# Fitting a nanobody to an AlpA family regulator

The site posed a problem of mixed chemistry. Greasy side chains lay among polar and charged ones, spread over helices and a long N-terminal loop, so a binder had to cover nonpolar surface without stranding hydrogen-bonding groups. The target was an AlpA family phage regulatory protein from Comamonadaceae, possibly a single domain of it.

Target: MDAPNRSQATPQRALFTYAEVAHICGFSRSQLFALVRRKKFPAPAVRLGTRFTRWSSVDVDAWLADPQGWIDRNAPTTQGAA

Starting nanobody: QVQLVESGGGLVQAGGSLRLSCAASRSSLRIVIMGWYRQAPGKQRELVADISIGGGTNYADSVKGRFTIARDNAKNTAYLQMNSLKPEDTAVYYCNAVLLGGLLESLWGQGTQVTVSS

Backbone model:
């Protein structure tokens, strides 16, 4: 692991197709999009219509590091202030 | 820097079994896919099987039902159990590991000969 630059590091990003993400994570296509819809997997970083959808490698790696932790931090927070 | 150590090949009679192993050294990068490709003389290298860090598997049609891939994420090691071997399975088998950094990077083993005699 490289030491982070203290002031500016923007991570290098690859943009992955759905097929690459599904393969990396072991999902079907439908599972991938269901997880995105349910906020249990990162949304695409780039979306240009229905035919060009790409995920950031940084986001995918963050999810792979700890899927449940990612979900806990990133799922919609319902502030059930009923 | 990541090294792949392959083992388990050899000569076996048709109908027999072999188990290939591929162990990756420690890496700061996540190894997201491990698997095997094979190449027979005069043919293109083809996917045999791979397994994602999440447990999803893919198999070539020609090996489905006979080969099983498994992975021990703690040891960064993949195993290919090859049963009911046929002469057509004769090839050099190459371990492949895909690392997730800023890009996907493939590393390849040196290859292990598998020879299936009639």
């Amino acid at each position: 692991m490289d030491a982070p630059n203290r002031s500016q590091a923007t991570p290098q990003r690859a943009l992955f197709t759905y097929a690459e993400v599904a393969h990396i994570c072991g999902f079907s296509r439908s599972q991938l999009f269901a997880l995105v819809r349910r906020k249990k997997f990162p949304a695409p970083a780039v979306r240009l219509g229905t035919r060009f959808t790409r995920w950031s490698s940084v986001d995918v790696d963050a999810w792979l590091a700890d899927p449940q932790g990612w979900i806990d931090r990133n799922a919609p927070t319902t502030q059930g202030a009923a | 820097q990541v090294q792949l150590v392959e083992s388990g090949g050899g000569l076996v009679q048709a109908g027999g079994s072999l188990r290939l192993s591929c162990a990756a050294s420690r890496s700061s990068l996540r190894i997201v896919i491990m698997g095997w490709y094979r190449q027979a003389p005069g043919k293109q290298r083809e996917l045999v099987a791979d397994i994602s860090i999440g447990g999803g598997t893919n198999y070539a049609d020609s090996v489905k039902g006979r080969f099983t891939i498994a992975r021990d994420n703690a040891k960064n090691t993949a195993y290919l159990q090859m049963n009911s071997l046929k002469p057509e399975d004769t090839a050099v088998y190459y371990c492949n590991a895909v690392l997730l950094g800023g890009l996907l990077e493939s590393l390849w083993g040196q290859g292990t000969q598998v020879t299936v005699s009639s």

All structures and outcomes here came from prediction rather than measurement, and real binding may differ. Numbering is sequential along each chain, with no antibody scheme applied. Mutations always refer to the binder, and each trial was built on the running best and compared with it.

## Trial 1: S28T, G54A, G56S, G101V

In CDR1, S28 had no lasting contact. G54 and G56 in CDR2 grazed target C25 and G26, respectively, and G101 in CDR3 grazed target S57. Predicted engagement of the target intensified, and all four mutations were kept.

The pose shifted. A54 packed on target C25, while S56 and the unchanged S52 gained hydrogen bonds to target H23. T28 stayed uninvolved, V101 brushed target D61, and binder L104 left target I24. A closer CDR2 fit may have helped, though no mutation was isolated.

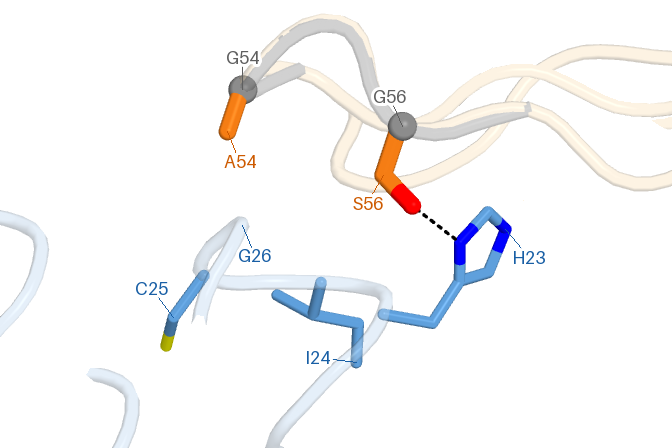
G54A and G56S near target H23, I24, C25 and G26, with the old binder laid onto the new pose (old side chains gray, new ones orange, target residues blue). Only one of the repeated predictions is pictured each time, with dashes for its possible hydrogen bonds; a bond that most other predictions lack is treated as absent in the text.

## Trial 2: E105H

E105 in CDR3 rested against target A9. With histidine, the complex was expected to be more stable, and H105 was carried forward. It only skimmed target T10 and Q12, so the contacts did not explain the gain.

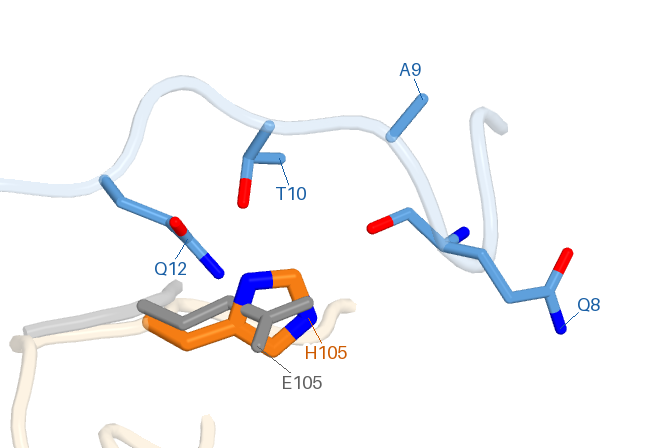
E105H beside target Q8, A9, T10 and Q12.

## Trial 3: L100W, G102M

In CDR3, L100 lay against target F16, S57, V60 and D61, while the G102 backbone hydrogen-bonded to target S57, V58 and D61. On this prediction, the pair would make binding much weaker, and it was dropped. No reliable pose emerged. Either larger side chain could have pushed the loop off the target helix.

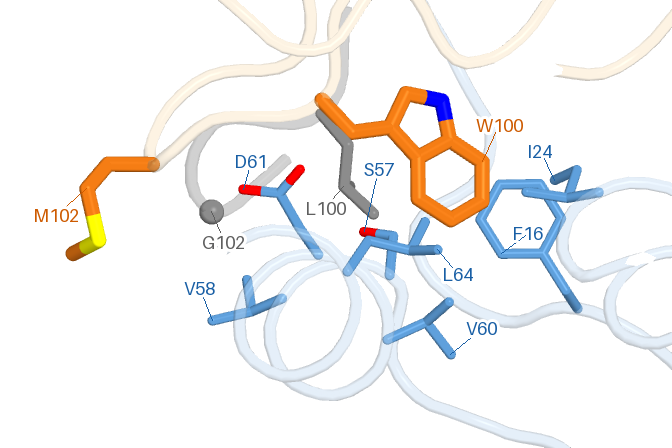
L100W and G102M among target F16, S57, V58, V60 and D61.

## Trial 4: D50H

D50 in CDR2 touched and hydrogen-bonded to target H23. Modelled binding trailed that of the running best by a wide margin, so D50 stayed. The variant could not be placed with confidence. A bulkier, mostly neutral ring was probably a poor substitute for a carboxylate facing histidine.

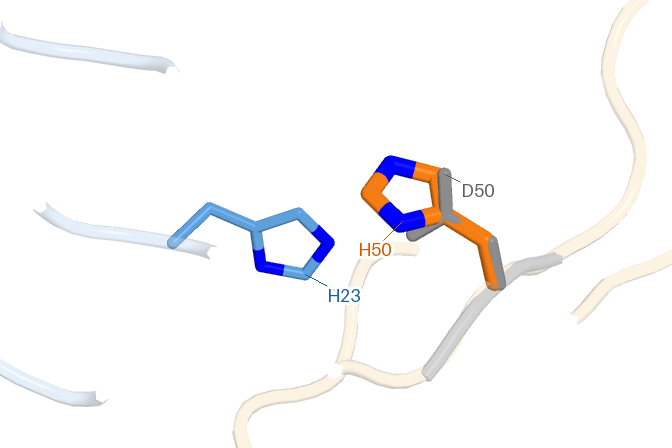
D50H by target H23, with the variant laid onto the earlier pose.

## Trial 5: S52D

S52 in CDR2 sat against target H23 and I24 and hydrogen-bonded to the H23 backbone. The aspartate variant was predicted to bind far more loosely and was set aside, its pose uncertain. Serine can donate a hydrogen bond to a backbone carbonyl, whereas aspartate is larger and would likely face that oxygen with a negative charge.

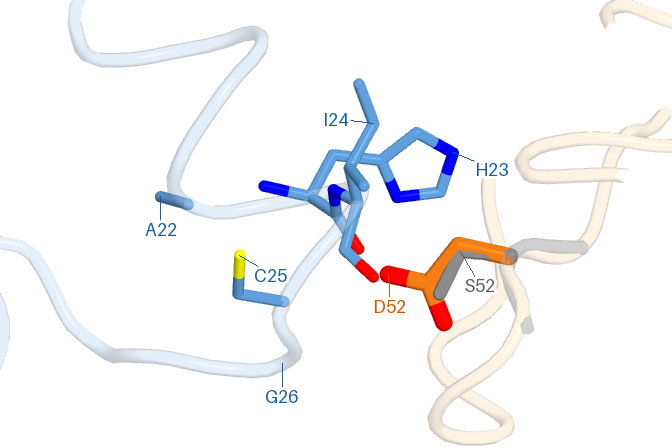
S52D near target H23, I24 and C25, with the variant laid onto the earlier pose.

## Trial 6: V32I, I33V, D50G, L104I

In CDR1, V32 covered target I24, and I33 covered H23 and I24. D50 bonded to target H23. L104 in CDR3 leaned on target R13 and F16, pairing backbones with R13.

Computed engagement waned sharply, and nothing was kept. No dependable pose resulted. Losing the carboxylate again was a plausible cause, but the three changes in nonpolar shape could also have mattered.

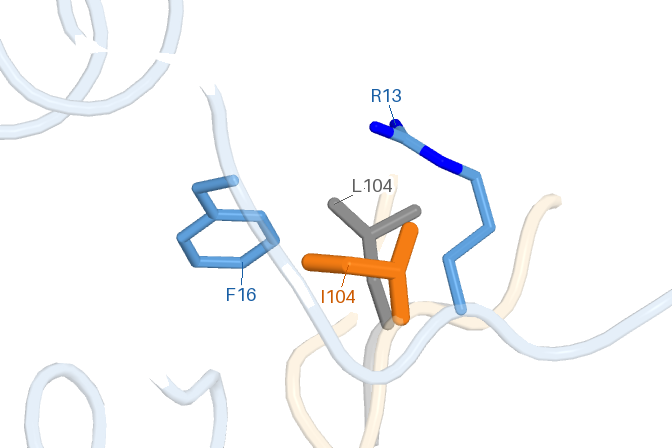
L104I by target R13 and F16, with the variant laid onto the earlier pose.

## Trial 7: R30I, L107W

R30 in CDR1 formed a salt bridge with target D61 and lay across L64 and A65. L107 in CDR3 brushed target Q8. With both mutations, the complex was expected to be much less stable, and they were discarded. The model settled on no clear arrangement. Isoleucine could not supply the salt bridge, although tryptophan's bulk may have contributed too.

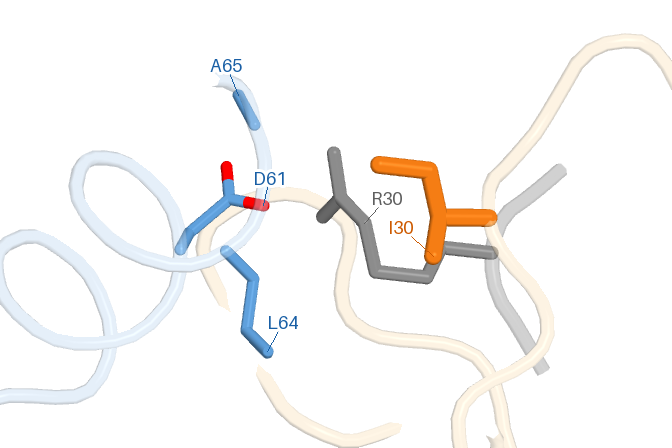
R30I beside target D61, L64 and A65.

## Trial 8: I33F, S106A

I33 packed against target H23 and I24, and the S106 backbone in CDR3 hydrogen-bonded to target T10. This pair was predicted to weaken binding greatly and was not retained. The pose was unreliable. Alanine could in principle keep a backbone bond, so crowding by phenylalanine seemed likelier, though neither was tested alone.

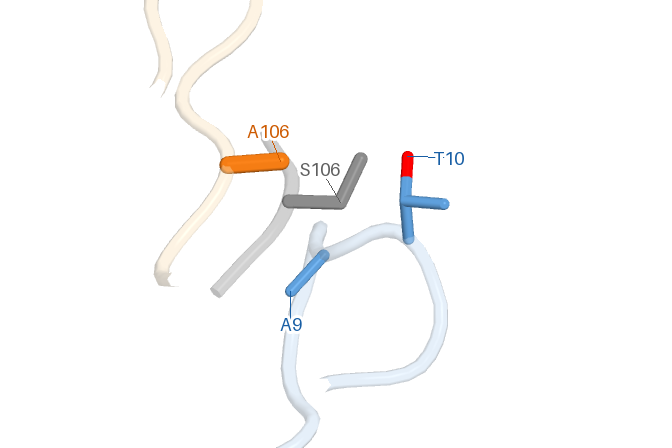
S106A next to target A9 and T10.

## Trial 9: L100F, V101K

L100 nestled against target F16, S57, V60 and D61, which V101 only grazed. Predicted binding trailed that of the running best, which stood.

F100 reached only target S57 and D61, and K101 found no stable partner. Binder G102 lost its backbone bonds, while framework R45 picked up target P4. The rigid ring may have displaced the loop, though lysine's share was not separated.

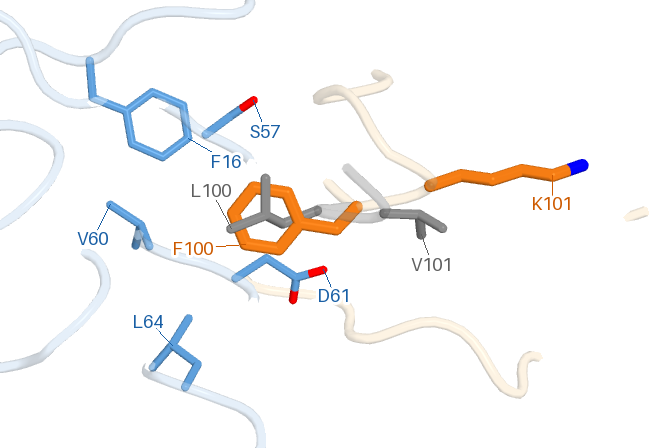
L100F and V101K near target F16, S57, V60 and D61.

## Trial 10: L104Y

L104 contacted target R13 and F16 and shared a backbone hydrogen bond with R13. The tyrosine variant was modelled as binding more tightly and became the running best. Its partners were unchanged, so any explanation was tentative, but a broad ring may have covered them better.

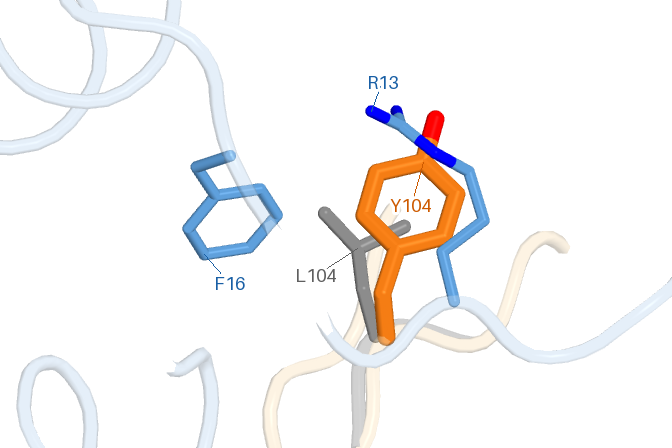
L104Y against target R13 and F16.

## Trial 11: V101K, H105F

V101 skimmed target D61, and H105 by now rested on target Q12. Engagement intensified in the prediction, and both mutations were adopted.

F105 spanned target A9 and Q12, while K101 still only brushed D61. Nearby, binder L103 gained target R13, and Y104 packed on target L15 and bonded to its backbone. The nonpolar ring may have seated CDR3 more closely, but it was not tested alone. Lysine was tolerated here, which pointed toward L100F as the trouble in trial 9.

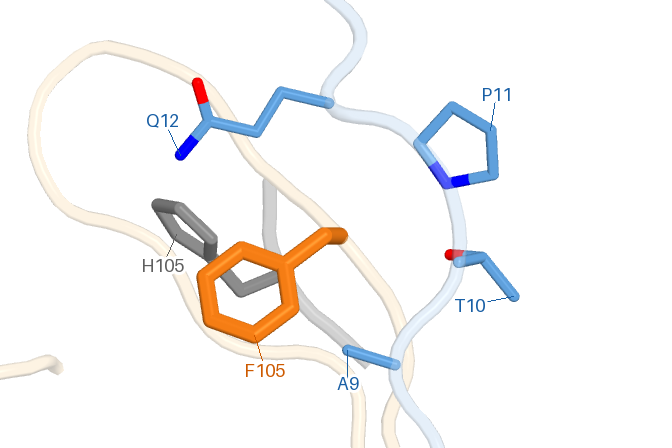
H105F alongside target A9, T10, P11 and Q12.

## Trial 12: S52N, A54K

S52 touched target H23 and I24 and now bonded to both backbones, while A54 lay on target C25. With these mutations, the computed complex was far less stable, and neither was kept. No convincing pose appeared. Together with S52D, this suggested little room at position 52, although the long lysine could also have interfered.

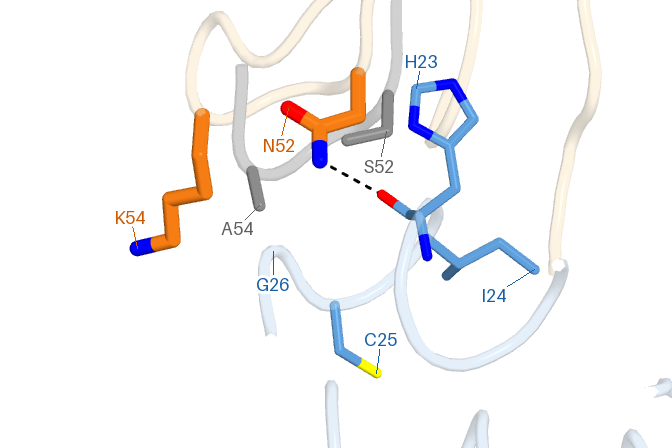
S52N and A54K near target H23, I24, C25 and G26.

## Trial 13: Y104F

Y104 packed against target R13, L15, F16 and S57. Besides pairing backbones with R13, it hydrogen-bonded through its side chain to R13 and the L15 backbone. On this prediction, removing the hydroxyl would make binding stronger, and F104 was carried forward.

Phenylalanine kept the backbone pairing and packing and added target A14, while binder L107 reached target S7. The hydroxyl's bonds may not have repaid the cost of taking it out of water.

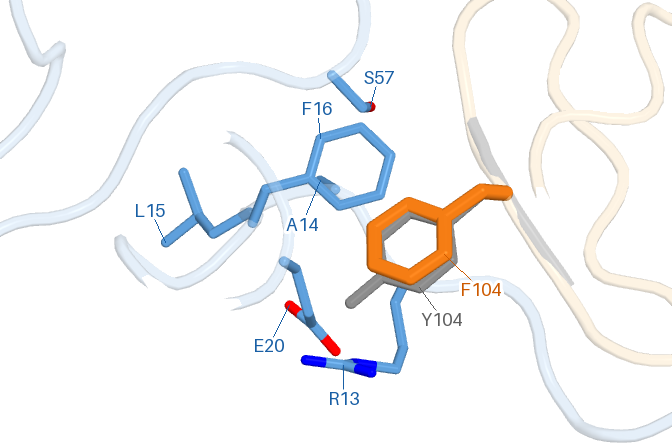
Y104F among target R13, A14, L15, F16 and S57.

## Trial 14: L103H

L103 in CDR3 lay along target Q12, R13 and A14. Modelled binding by the histidine variant fell far behind the running best, so leucine remained. H103 held only A14, suggesting that a flat, polar ring followed this stretch less well than a flexible hydrocarbon chain.

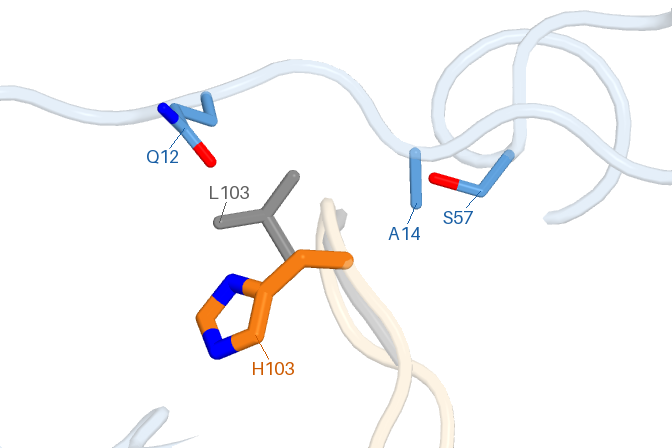
L103H near target Q12, A14 and S57, with the old binder laid onto the new pose.

## Trial 15: V32I, S56G, K101G, F105E

V32 touched target I24, S56 bonded to target H23, K101 grazed target D61, and F105 covered target A9 and Q12. The variant was predicted to bind much more loosely and was dropped, with no trustworthy pose. Three mutations restored starting residues, undoing parts of earlier gains. V32I had also appeared in trial 6, but its own effect remained unknown.

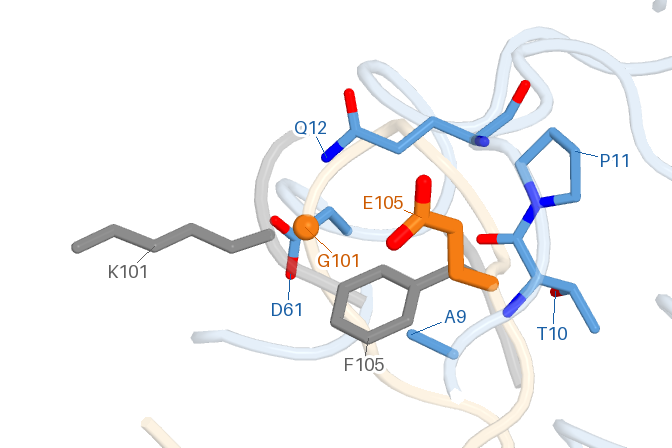
F105E and K101G near target A9, Q12 and D61, with the variant laid onto the earlier pose.

## Trial 16: F104L

F104 contacted target R13 through F16, as well as S57. Predicted engagement waned steeply with leucine, so phenylalanine stayed.

L104 kept its backbone bond but packed only on target R13 and F16. Binder L103 lost target R13, F105 lost target A9, and S52 lost its bond to target I24, although L100 regained target V60. The ring apparently supported the wider interface as well as making its own contacts.

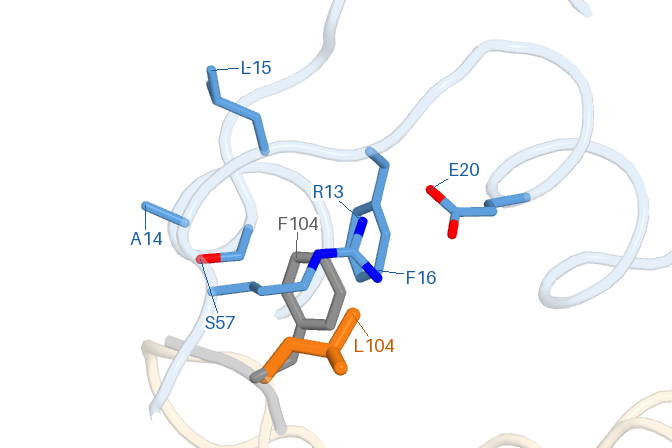
F104L among target R13, A14, L15, F16 and S57.

## The best design

The design from trial 13 was the best overall, carrying S28T, G54A, G56S, G101K, L104F and E105F. Its predicted binding far surpassed that of the start, and its interface was modelled with confidence.

Final nanobody: QVQLVESGGGLVQAGGSLRLSCAASRSTLRIVIMGWYRQAPGKQRELVADISIAGSTNYADSVKGRFTIARDNAKNTAYLQMNSLKPEDTAVYYCNAVLLKGLFFSLWGQGTQVTVSS

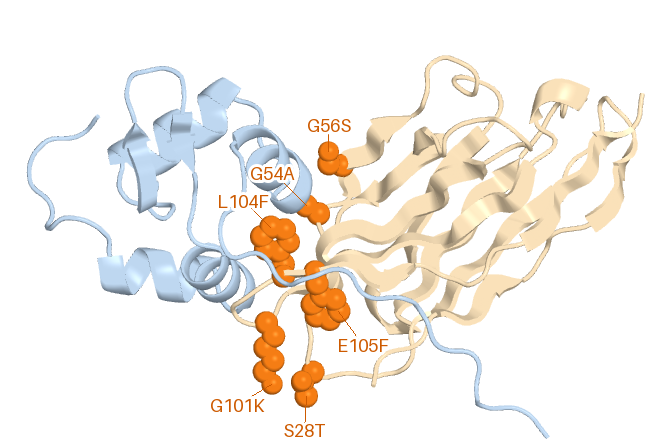
The whole final complex, with the target pale blue, the binder pale orange and side chains that differ from the start as orange spheres.

## What this target wants from a binder

Along the target's N-terminal loop, the predictions favored nonpolar CDR3 side chains backed by main-chain hydrogen bonds. The clearest preference was at binder position 104, where phenylalanine beat tyrosine and both beat leucine. Leucine suited position 103, and phenylalanine at 105 was part of a favored pair.

Around target H23, I24 and C25, they favored compact binder residues: D50, S52 and S56 for hydrogen bonds, alongside the unvaried N58, with V32, I33 and A54 for packing. Near target S57 to D61, they favored keeping the binder's R30 salt bridge, L100 and the side-chain-free G102.

Histidine at binder position 50 or 103, aspartate at 52 and leucine at 104 were each enough to weaken predicted binding sharply. Added bulk at 33, 54, 100 or 102 and loss of R30 also looked worth avoiding, though that evidence came only from combined mutations.